The starting design was a nanobody (VHH) directed at a tetratricopeptide repeat-containing protein from Bacteroidota, or possibly a single domain of it.

Target sequence: MNHSEYIKSLENEQMPEGLSVYLQSLWLDKKGEWDRAHGLIDSLPGEDAARLHAYLHRKEGDLSNAGYWYSRVGTDRPDSSLDEEWDELLRYFLGKDGS

Starting design: EVQLVESGGGVVQPGGSLRLSCAASGSTFSSSYVAWYRQAPGKQRELVALIITPRIIYSADSVKGRFTISRVNAKDTVYLQMNSLRPEDTALYYCYMRYVRVRGSTPYWGQGTLVTVSS

Predicted complex (target, then binder):
């Protein structure tokens, strides 16, 4: 699935099949389902899950927790908007899937 | 409550151009995504273009290269620039916005603006 197809899928009520757990988290977040988005990656190890943790906690306004997760990936909280960060993560994870 | 008001529709000849505007009130565009849909007589409403940010845009294959969606958050306005118009583009064009919160989202629809492409 490419970026354009992913964006188009936001018009649907049902999430596309075959998405990685990280892509599923981003999809649910953009639909306003933060708890499900967080739940999908909550127990996952590694920097990929940490990137999503940082973004999700920044979105909910828990900036202390978000700062913890940004430090885990060796970055600062971005100056970009939440939507811009969401898209950076989307493109990053789409690139890892080779879709 | 958000209200969406479309404008810019009209009658043009094939090959002509129109620019549709959708002005929003009572919301923050920074937390939403906005789209144009269209519905031709006897057909289902279809997604034409969707914008989240200027860098995050979708356009349907049928309009790609001819229609451009853009947004100006400072004016709470989204535009659809329609070039190289064809008779099959004749439809009622609707502005759609989904305001996305941390938990929950709410869709809003405009009243529509009519575009007629005919000689």
């Amino acid at each position: 699935m490419n970026h354009s197809e992913y964006i188009k899928s936001l018009e649907n009520e049902q999430m596309p099949e075959g998405l990685s757990v990280y892509l599923q988290s981003l999809w649910l977040d953009k639909k306003g389902e933060w708890d499900r988005a967080h739940g999908l990656i909550d127990s996952l190890p590694g920097e990929d899950a940490a990137r999503l943790h940082a973004y999700l906690h920044r979105k909910e306004g828990d900036l202390s927790n978000a700062g913890y997760w940004y430090s885990r990936v060796g970055t600062d909280r971005p100056d970009s908007s939440l939507d811009e960060e969401w898209d950076e993560l989307l493109r990053y994870f789409l690139g890892k899937d080779g879709s | 409550e958000v209200q969406l008001v479309e404008s810019g529709g009209g009658v043009v000849q094939p090959g002509g151009s129109l620019r549709l505007s959708c002005a929003a009130s009572g919301s923050t565009f920074s937390s939403s995504y906005v789209a144009w849909y269209r519905q031709a007589p006897g057909k289902q409403r279809e997604l034409v273009a969707l914008i989240i940010t200027p860098r995050i845009i979708y356009s349907a294959d049928s309009v790609k290269g001819r229609f451009t969606i853009s947004r100006v958050n400072a004016k709470d306005t989204v535009y659809l620039q329609m070039n190289s118009l064809r008779p099959e583009d004749t439809a009622l064009y609707y502005c759609y916005m989904r305001y996305v919160r941390v938990r929950g989202s709410t869709p809003y629809w405009g009243q529509g603006t009519l575009v007629t492409v005919s000689s």

Residues are numbered sequentially along each chain, without an antibody numbering scheme. All structures and binding effects described here were computed rather than observed.

The nanobody's CDR2 lay against the target's helices, with I52 on target D83 and W86, I56 on target I7 and D87, and Y58 on target I7 and K8. Framework L47 touched target E11, while Y33 of CDR1 and V100 of CDR3 both rested on target K30.

The rest of CDR3 followed the target around a short loop. R98 sat near the similarly charged target K31, and V102 lay against target W34, K59 and E60. R103 packed against target W34 and D35 and formed salt bridges with D35 and E60. G104 and S105 hydrogen-bonded to the backbone of target G32 and K31, respectively.

## Variant 1: S30D/R103F/G104F

The S30D/R103F/G104F variant was predicted to bind worse than the starting design and was dropped. F103 still lay against target W34 and D35, but its uncharged ring could not replace the salt bridges to D35 and E60, a plausible source of the loss. F104 kept the backbone bond to target G32, and D30, like the serine before it, only grazed target D83.

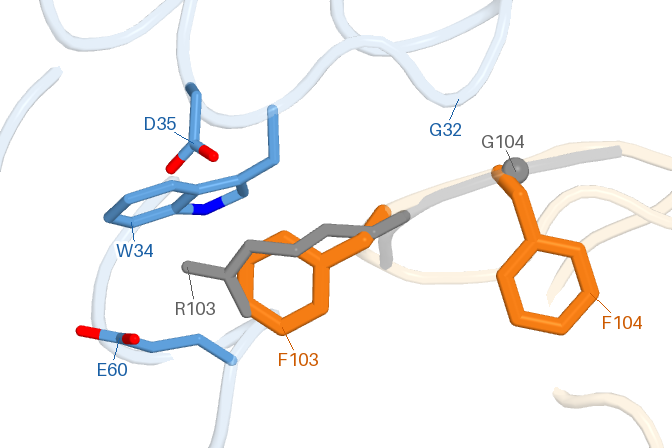
R103F and G104F beside target G32, W34, D35 and E60, with old side chains in gray, new ones in orange and target residues in blue. Here and below, any dashes link polar atoms that lie close in one sampled model; only those that persist from model to model count as bonds in the text.

## Variant 2: Y58I/G104V/S105P

For this binder, Y58I/G104V/S105P was predicted to hinder binding severely, and it was discarded. No reliable complex emerged, so new contacts could not be read. The mutations removed the ring lying on target I7 and K8 and stiffened the CDR3 segment bonded to target K31 and G32; either change could have been responsible.

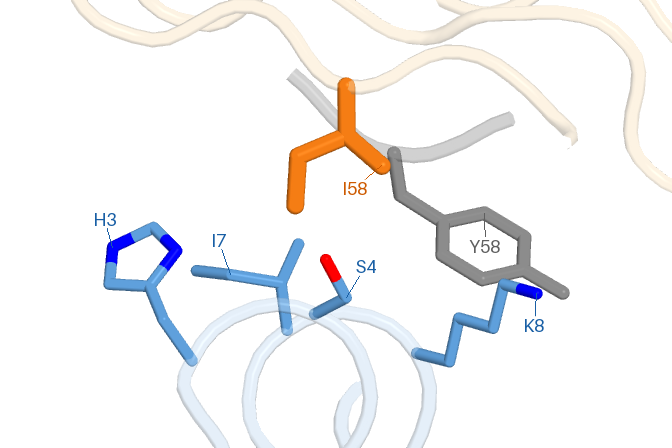
Y58I near target H3, S4, I7 and K8.

## Variant 3: Y33R/R55L/R103P

The binding prediction for Y33R/R55L/R103P was a large loss, leaving the starting design in place. Its placement on the target was uncertain. Arginine at binder position 33 would put positive charge beside target K30, and proline at 103 could form no salt bridges. R55 had only brushed target R91.

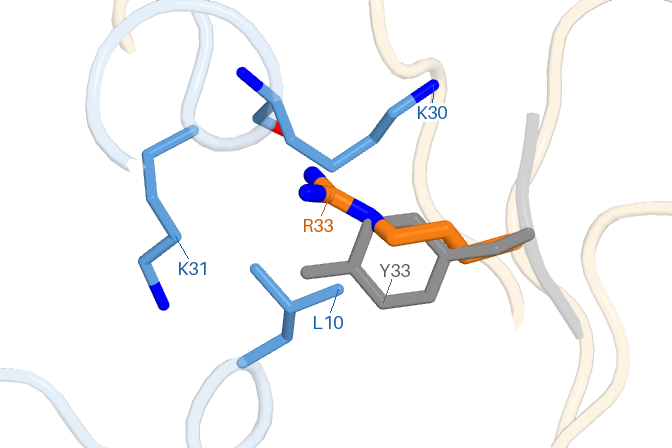
Y33R, overlaid on the earlier pose, with target L10, K30 and K31.

## Variant 4: Y33K/V100I/V102P

The Y33K/V100I/V102P variant was expected to bind worse and was set aside. K33 left target K30 for a salt bridge with target E11, while I100 stayed on K30. P102 gained a backbone bond to target W34 but lost contact with E60. Binder L50 replaced L47 against target E11, and I52 came away from target W86. The new polar contacts, and R98's move away from target K31, apparently did not repay the disturbed packing.

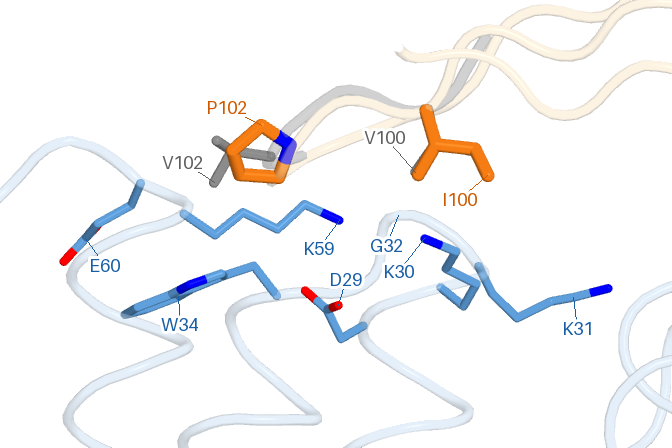
V102P and V100I with target K30, K31, W34, K59 and E60.

## Variant 5: R101G

R101G was predicted to help binding, and this variant became the working design. Arginine and glycine alike made only glancing contact with target G32 and K59, so the contacts did not explain the gain. Removing a positive charge near K59, or giving CDR3 more backbone freedom, may have contributed.

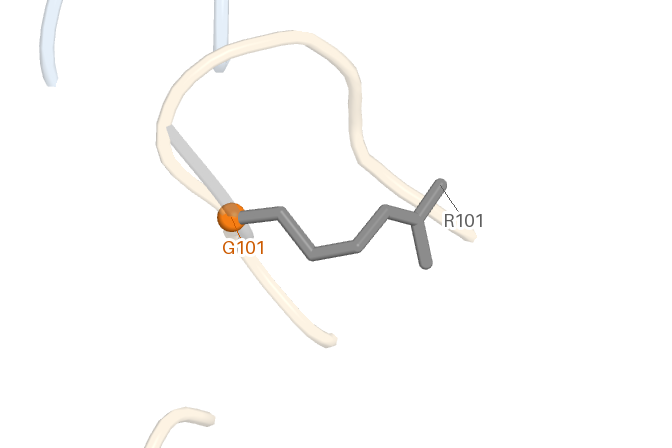
R101G, with no target residue close enough to be drawn.

## Variant 6: R55K/Y58R/G101K

The computed result for R55K/Y58R/G101K was a large loss against the working design, and no dependable pose was found. Y58 had covered target S4, I7 and K8, and arginine would exchange that aromatic surface for a positive charge beside K8. K101 also restored the charge just removed from CDR3. None of these mutations was retained.

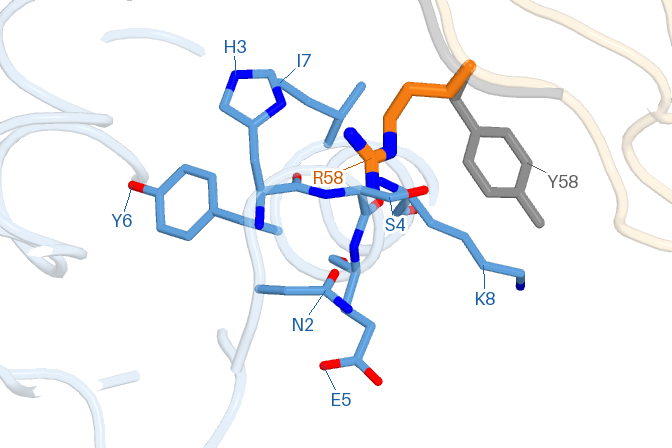
Y58R, overlaid on the earlier pose, with target S4, I7, K8 and their neighbours.

## Variant 7: R98F/V100T/P107K

The R98F/V100T/P107K variant was predicted to bind better and became the working design. F98 packed against target K31, replacing a like-charge pairing with a ring suited to the lysine's hydrocarbon stem. K107 formed a salt bridge with target E13, where proline had made no lasting contact. T100 shifted from target K30 to K31 and G32.

Binder Y33 also reached target L10, although V102 lost target K59 and S105 lost its bond to target K31. The changes at 98 and 107 both made electrostatic sense, but their contributions could not be separated.

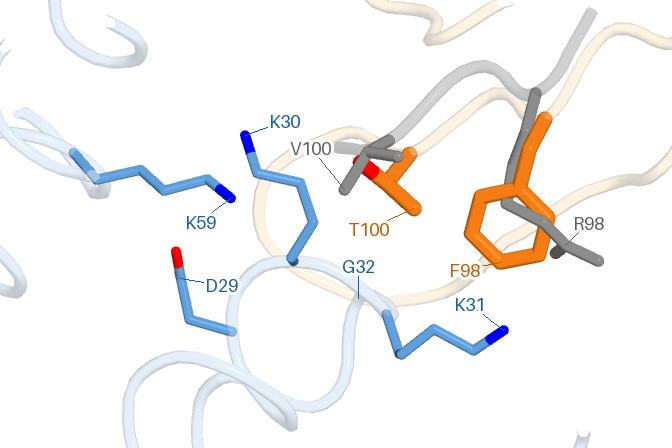
V100T and R98F with target D29, K30, K31, G32 and K59.

## Variant 8: R103K/G104S/K107H

R103K/G104S/K107H was predicted to hinder binding and was not kept. K103 retained the salt bridge to target D35 but not to E60, H107 no longer held target E13, and S104 preserved the backbone bond to target G32. Elsewhere, binder S32 bonded to the backbone of target K30 and R55 paired with target E84, while Y58 and T100 lost some packing. The lost salt bridges may have outweighed the additions.

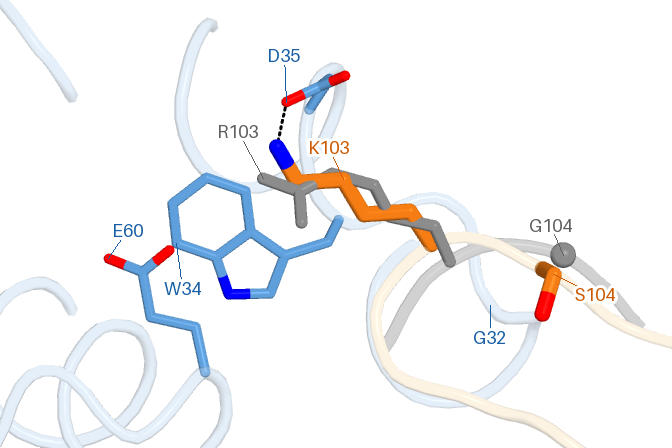
R103K and G104S with target G32, W34, D35 and E60.

## Variant 9: I56N/G101W/S105Y

The prediction for I56N/G101W/S105Y was a large loss, with no trustworthy complex, and the working design stood. Asparagine would put a polar amide where I56 had packed on target I7 and D87. G101 and S105 had scarcely reached the target, and bulky rings there may have distorted CDR3.

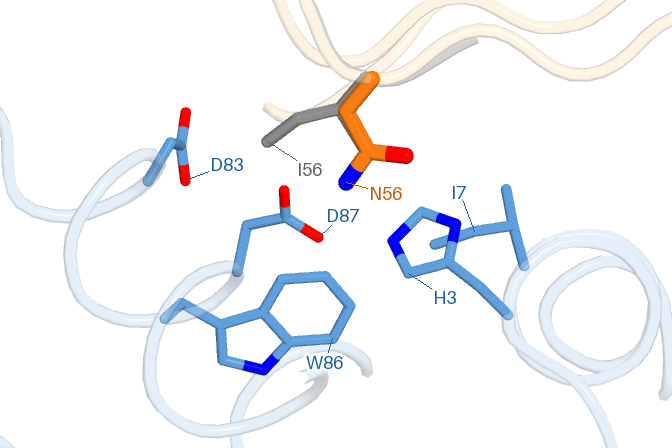
I56N, overlaid on the earlier pose, with target I7, D83, W86 and D87.

## Variant 10: I56V/Y58P/K107Q

The I56V/Y58P/K107Q variant was expected to bind far worse and was dropped. It could not be placed with confidence. Proline would remove the Y58 ring from target S4, I7 and K8, and glutamine would lack the charge that paired with target E13. Valine at 56 was the mildest change chemically, though its effect was not isolated.

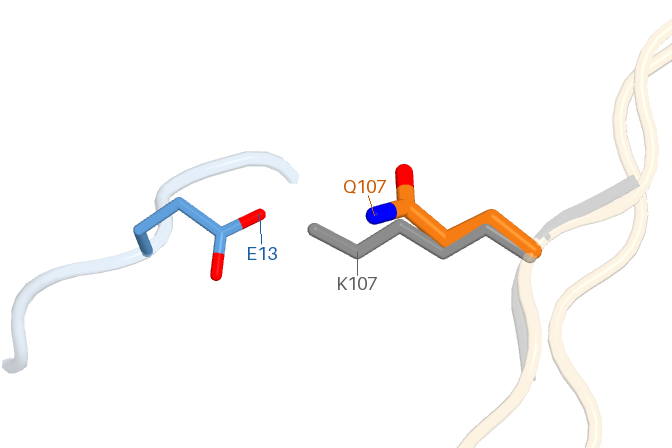
K107Q, overlaid on the earlier pose, with target E13.

## Variant 11: F98L/T100K/V102I

In the model, F98L/T100K/V102I hindered binding severely, so it was rejected. L98 lost the packing on target K31 and only skimmed K30, while K100 pressed its positive charge close to that same K30. I102 kept valine's contacts with target W34 and E60, and Y58 lost target S4. Poorer complementarity to the target's lysine pair was the likeliest explanation.

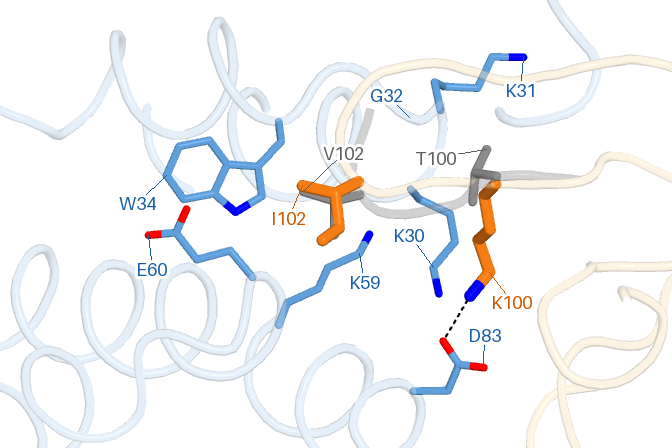
T100K and V102I with target K30, K31, W34 and E60.

## Variant 12: I52T/F98V/K107F

The computed outcome for I52T/F98V/K107F was a large loss, and it went no further. With no reliable pose, only the former contacts offered clues: I52 on target D83 and W86, F98 on target K31, and K107 paired with target E13. Smaller side chains at 52 and 98 and an uncharged one at 107 may have weakened all these sites together.

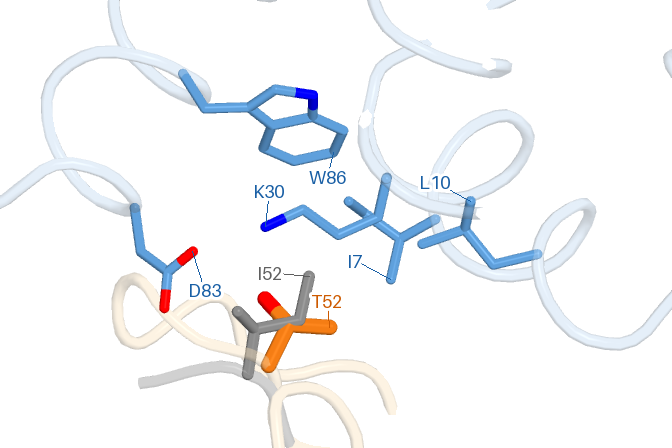
I52T, overlaid on the earlier pose, with target I7, L10, K30, D83 and W86.

## Variant 13: I56V/R103Y/S105P

The I56V/R103Y/S105P variant was predicted to bind far worse and was discarded. Its binding geometry was unresolved. Tyrosine could not reproduce the salt bridges from R103 to target D35 and E60, and proline may have constrained CDR3 near target K31. Valine shortened the side chain facing target I7, again with no separable effect.

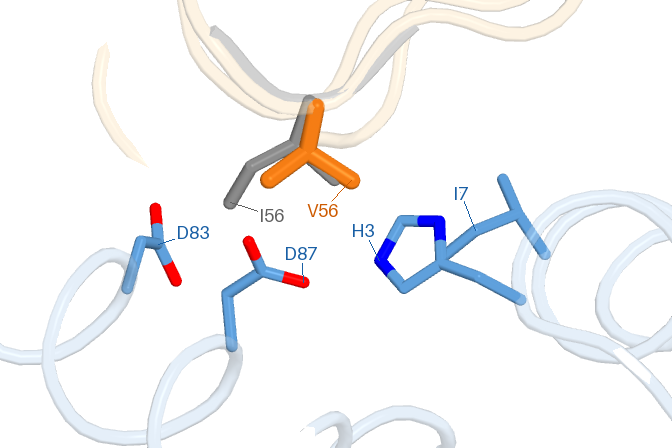
I56V, overlaid on the earlier pose, with target H3, I7, D83 and D87.

## Variant 14: I56V/F98Y/G104E

I56V/F98Y/G104E was predicted to help binding and was carried forward as the working design. Y98 kept the ring on target K31 and added a hydrogen bond to its backbone. Binder Y33 also bonded to target K31, while T100 moved from target K31 and G32 to K30, packing against it and bonding to its backbone.

V56 retained target I7 and D87, and E104 kept the backbone bond to target G32. The richer hydrogen bonding around the lysines plausibly explained the gain, though no mutation could be credited alone. Valine's presence here suggested that its companions had caused the losses in variants 10 and 13.

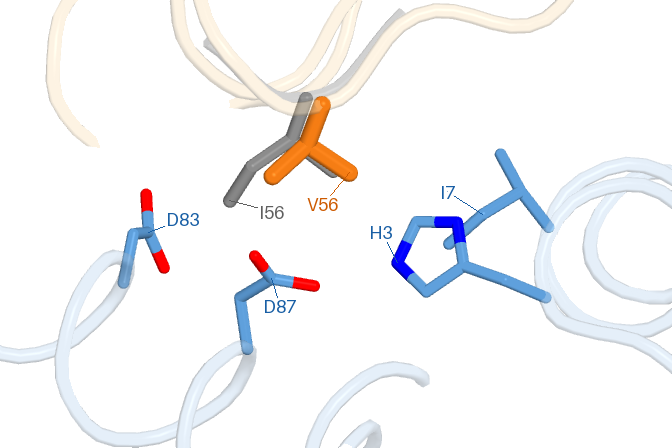
I56V with target H3, I7, D83 and D87.

## Variant 15: R103E

The prediction for R103E was a large loss, and arginine was retained. No credible pose remained after this single change, which put a negative charge where R103 had paired with target D35 and E60. Repulsion was the natural inference, and it agreed with the poorer predictions for every earlier variant that replaced this arginine.

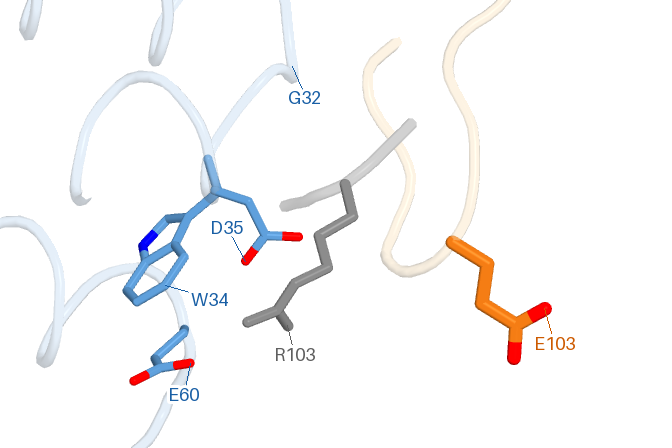
R103E, overlaid on the earlier pose, with target G32, W34, D35 and E60.

## Variant 16: Y98L

The Y98L variant was expected to bind far worse and was dropped. Leucine only grazed target K30 and K31, losing both the packing and the hydrogen bond that tyrosine made with K31. Binder Y33 and T100 lost their bonds to these lysines, T100 slid back to target K31 and G32, and Y58 left target I7. This isolated mutation suggested that Y98 supported its neighbours' contacts as well as its own.

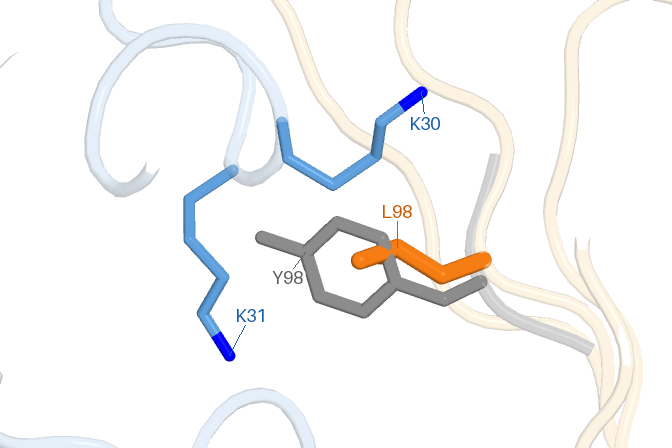
Y98L with target K30 and K31.

## Variant 17: S31N/V56I/Y98R

S31N/V56I/Y98R was predicted to hinder binding severely and was not adopted. R98 packed on target K31 but brought back the like-charge pairing, and the hydrogen bonds from binder positions 33, 98 and 100 to the lysine pair disappeared. I56 made the same contacts as valine, and N31 merely brushed target D83, making position 98 the probable cause.

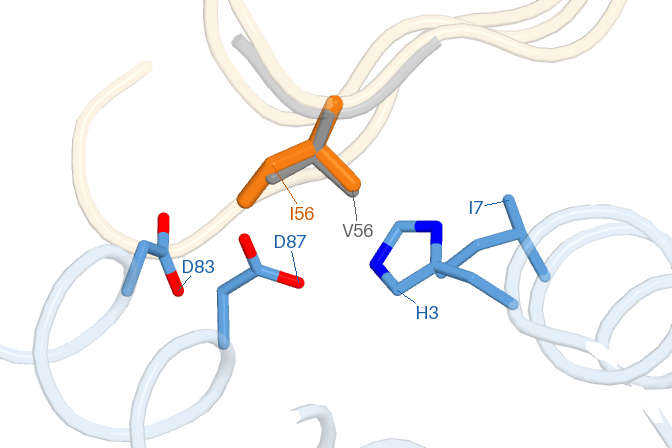
V56I with target H3, I7, D83 and D87.

## Variant 18: L50M/Y98D/V102D

The computed result for L50M/Y98D/V102D was a large loss, leaving the working design unchanged. Although opposite in charge to target K31, D98 made no persistent contact, perhaps because it was too short. Binder Y33 lost its contacts with target K30 and K31, and E104 lost its bond to target G32. M50 gained packing on target I7, and D102 added target K59 while staying on W34 and E60, but these gains apparently did not compensate.

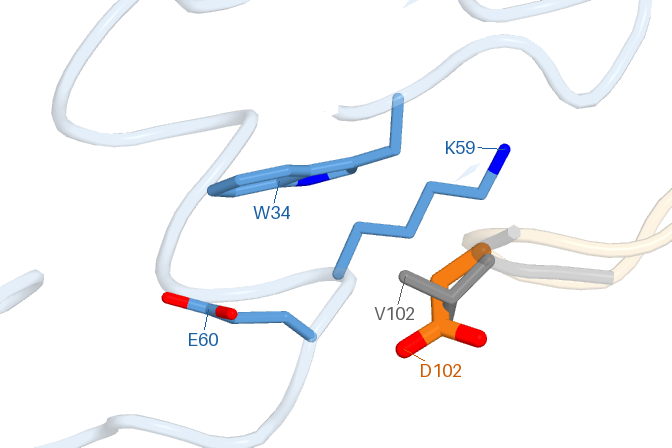
V102D with target W34, K59 and E60.

## The final design and the target's preferences

The best design overall was variant 14, which carried I56V/R98Y/V100T/R101G/G104E/P107K relative to the start. It was predicted to bind far better than the starting design, with a confidently modelled interface.

Final design: EVQLVESGGGVVQPGGSLRLSCAASGSTFSSSYVAWYRQAPGKQRELVALIITPRVIYSADSVKGRFTISRVNAKDTVYLQMNSLRPEDTALYYCYMYYTGVRESTKYWGQGTLVTVSS

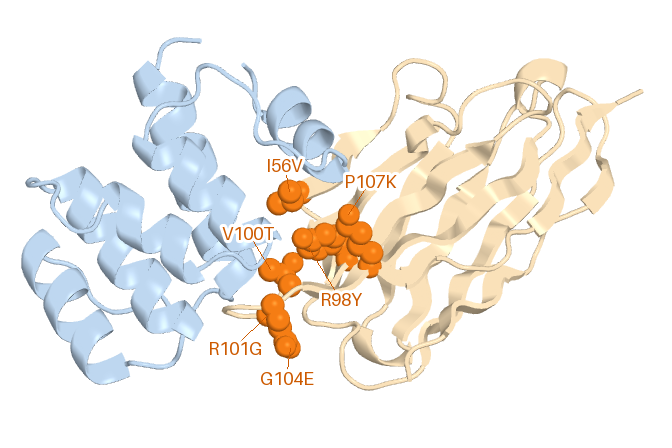
The final complex, with the target in pale blue, the binder in pale orange and side chains that differ from the start as orange spheres.

The predictions favored uncharged, hydrogen-bonding side chains around target K30 and K31: tyrosine at binder positions 33 and 98 and threonine at 100. They also favored positive charge facing the target's acidic residues, with R103 spanning D35 and E60 and K107 reaching E13. The evidence was firmest for Y98 and R103, each tested by a single mutation.

On the target's helices, the favored designs kept hydrophobic packing: I52 against target W86, valine or isoleucine at 56 and tyrosine at 58 against target I7, and V102 against target W34. Glycine was preferred to arginine at binder position 101, while the bond from 104 to target G32 used the backbone and survived several side chains.

The predictions argued against reversing the charge at 103, losing the ring at 98, or placing positive charge beside the target's lysines. Prolines introduced into CDR2 or CDR3 and bulky residues at 101 also accompanied predicted losses, although only in combination with other mutations.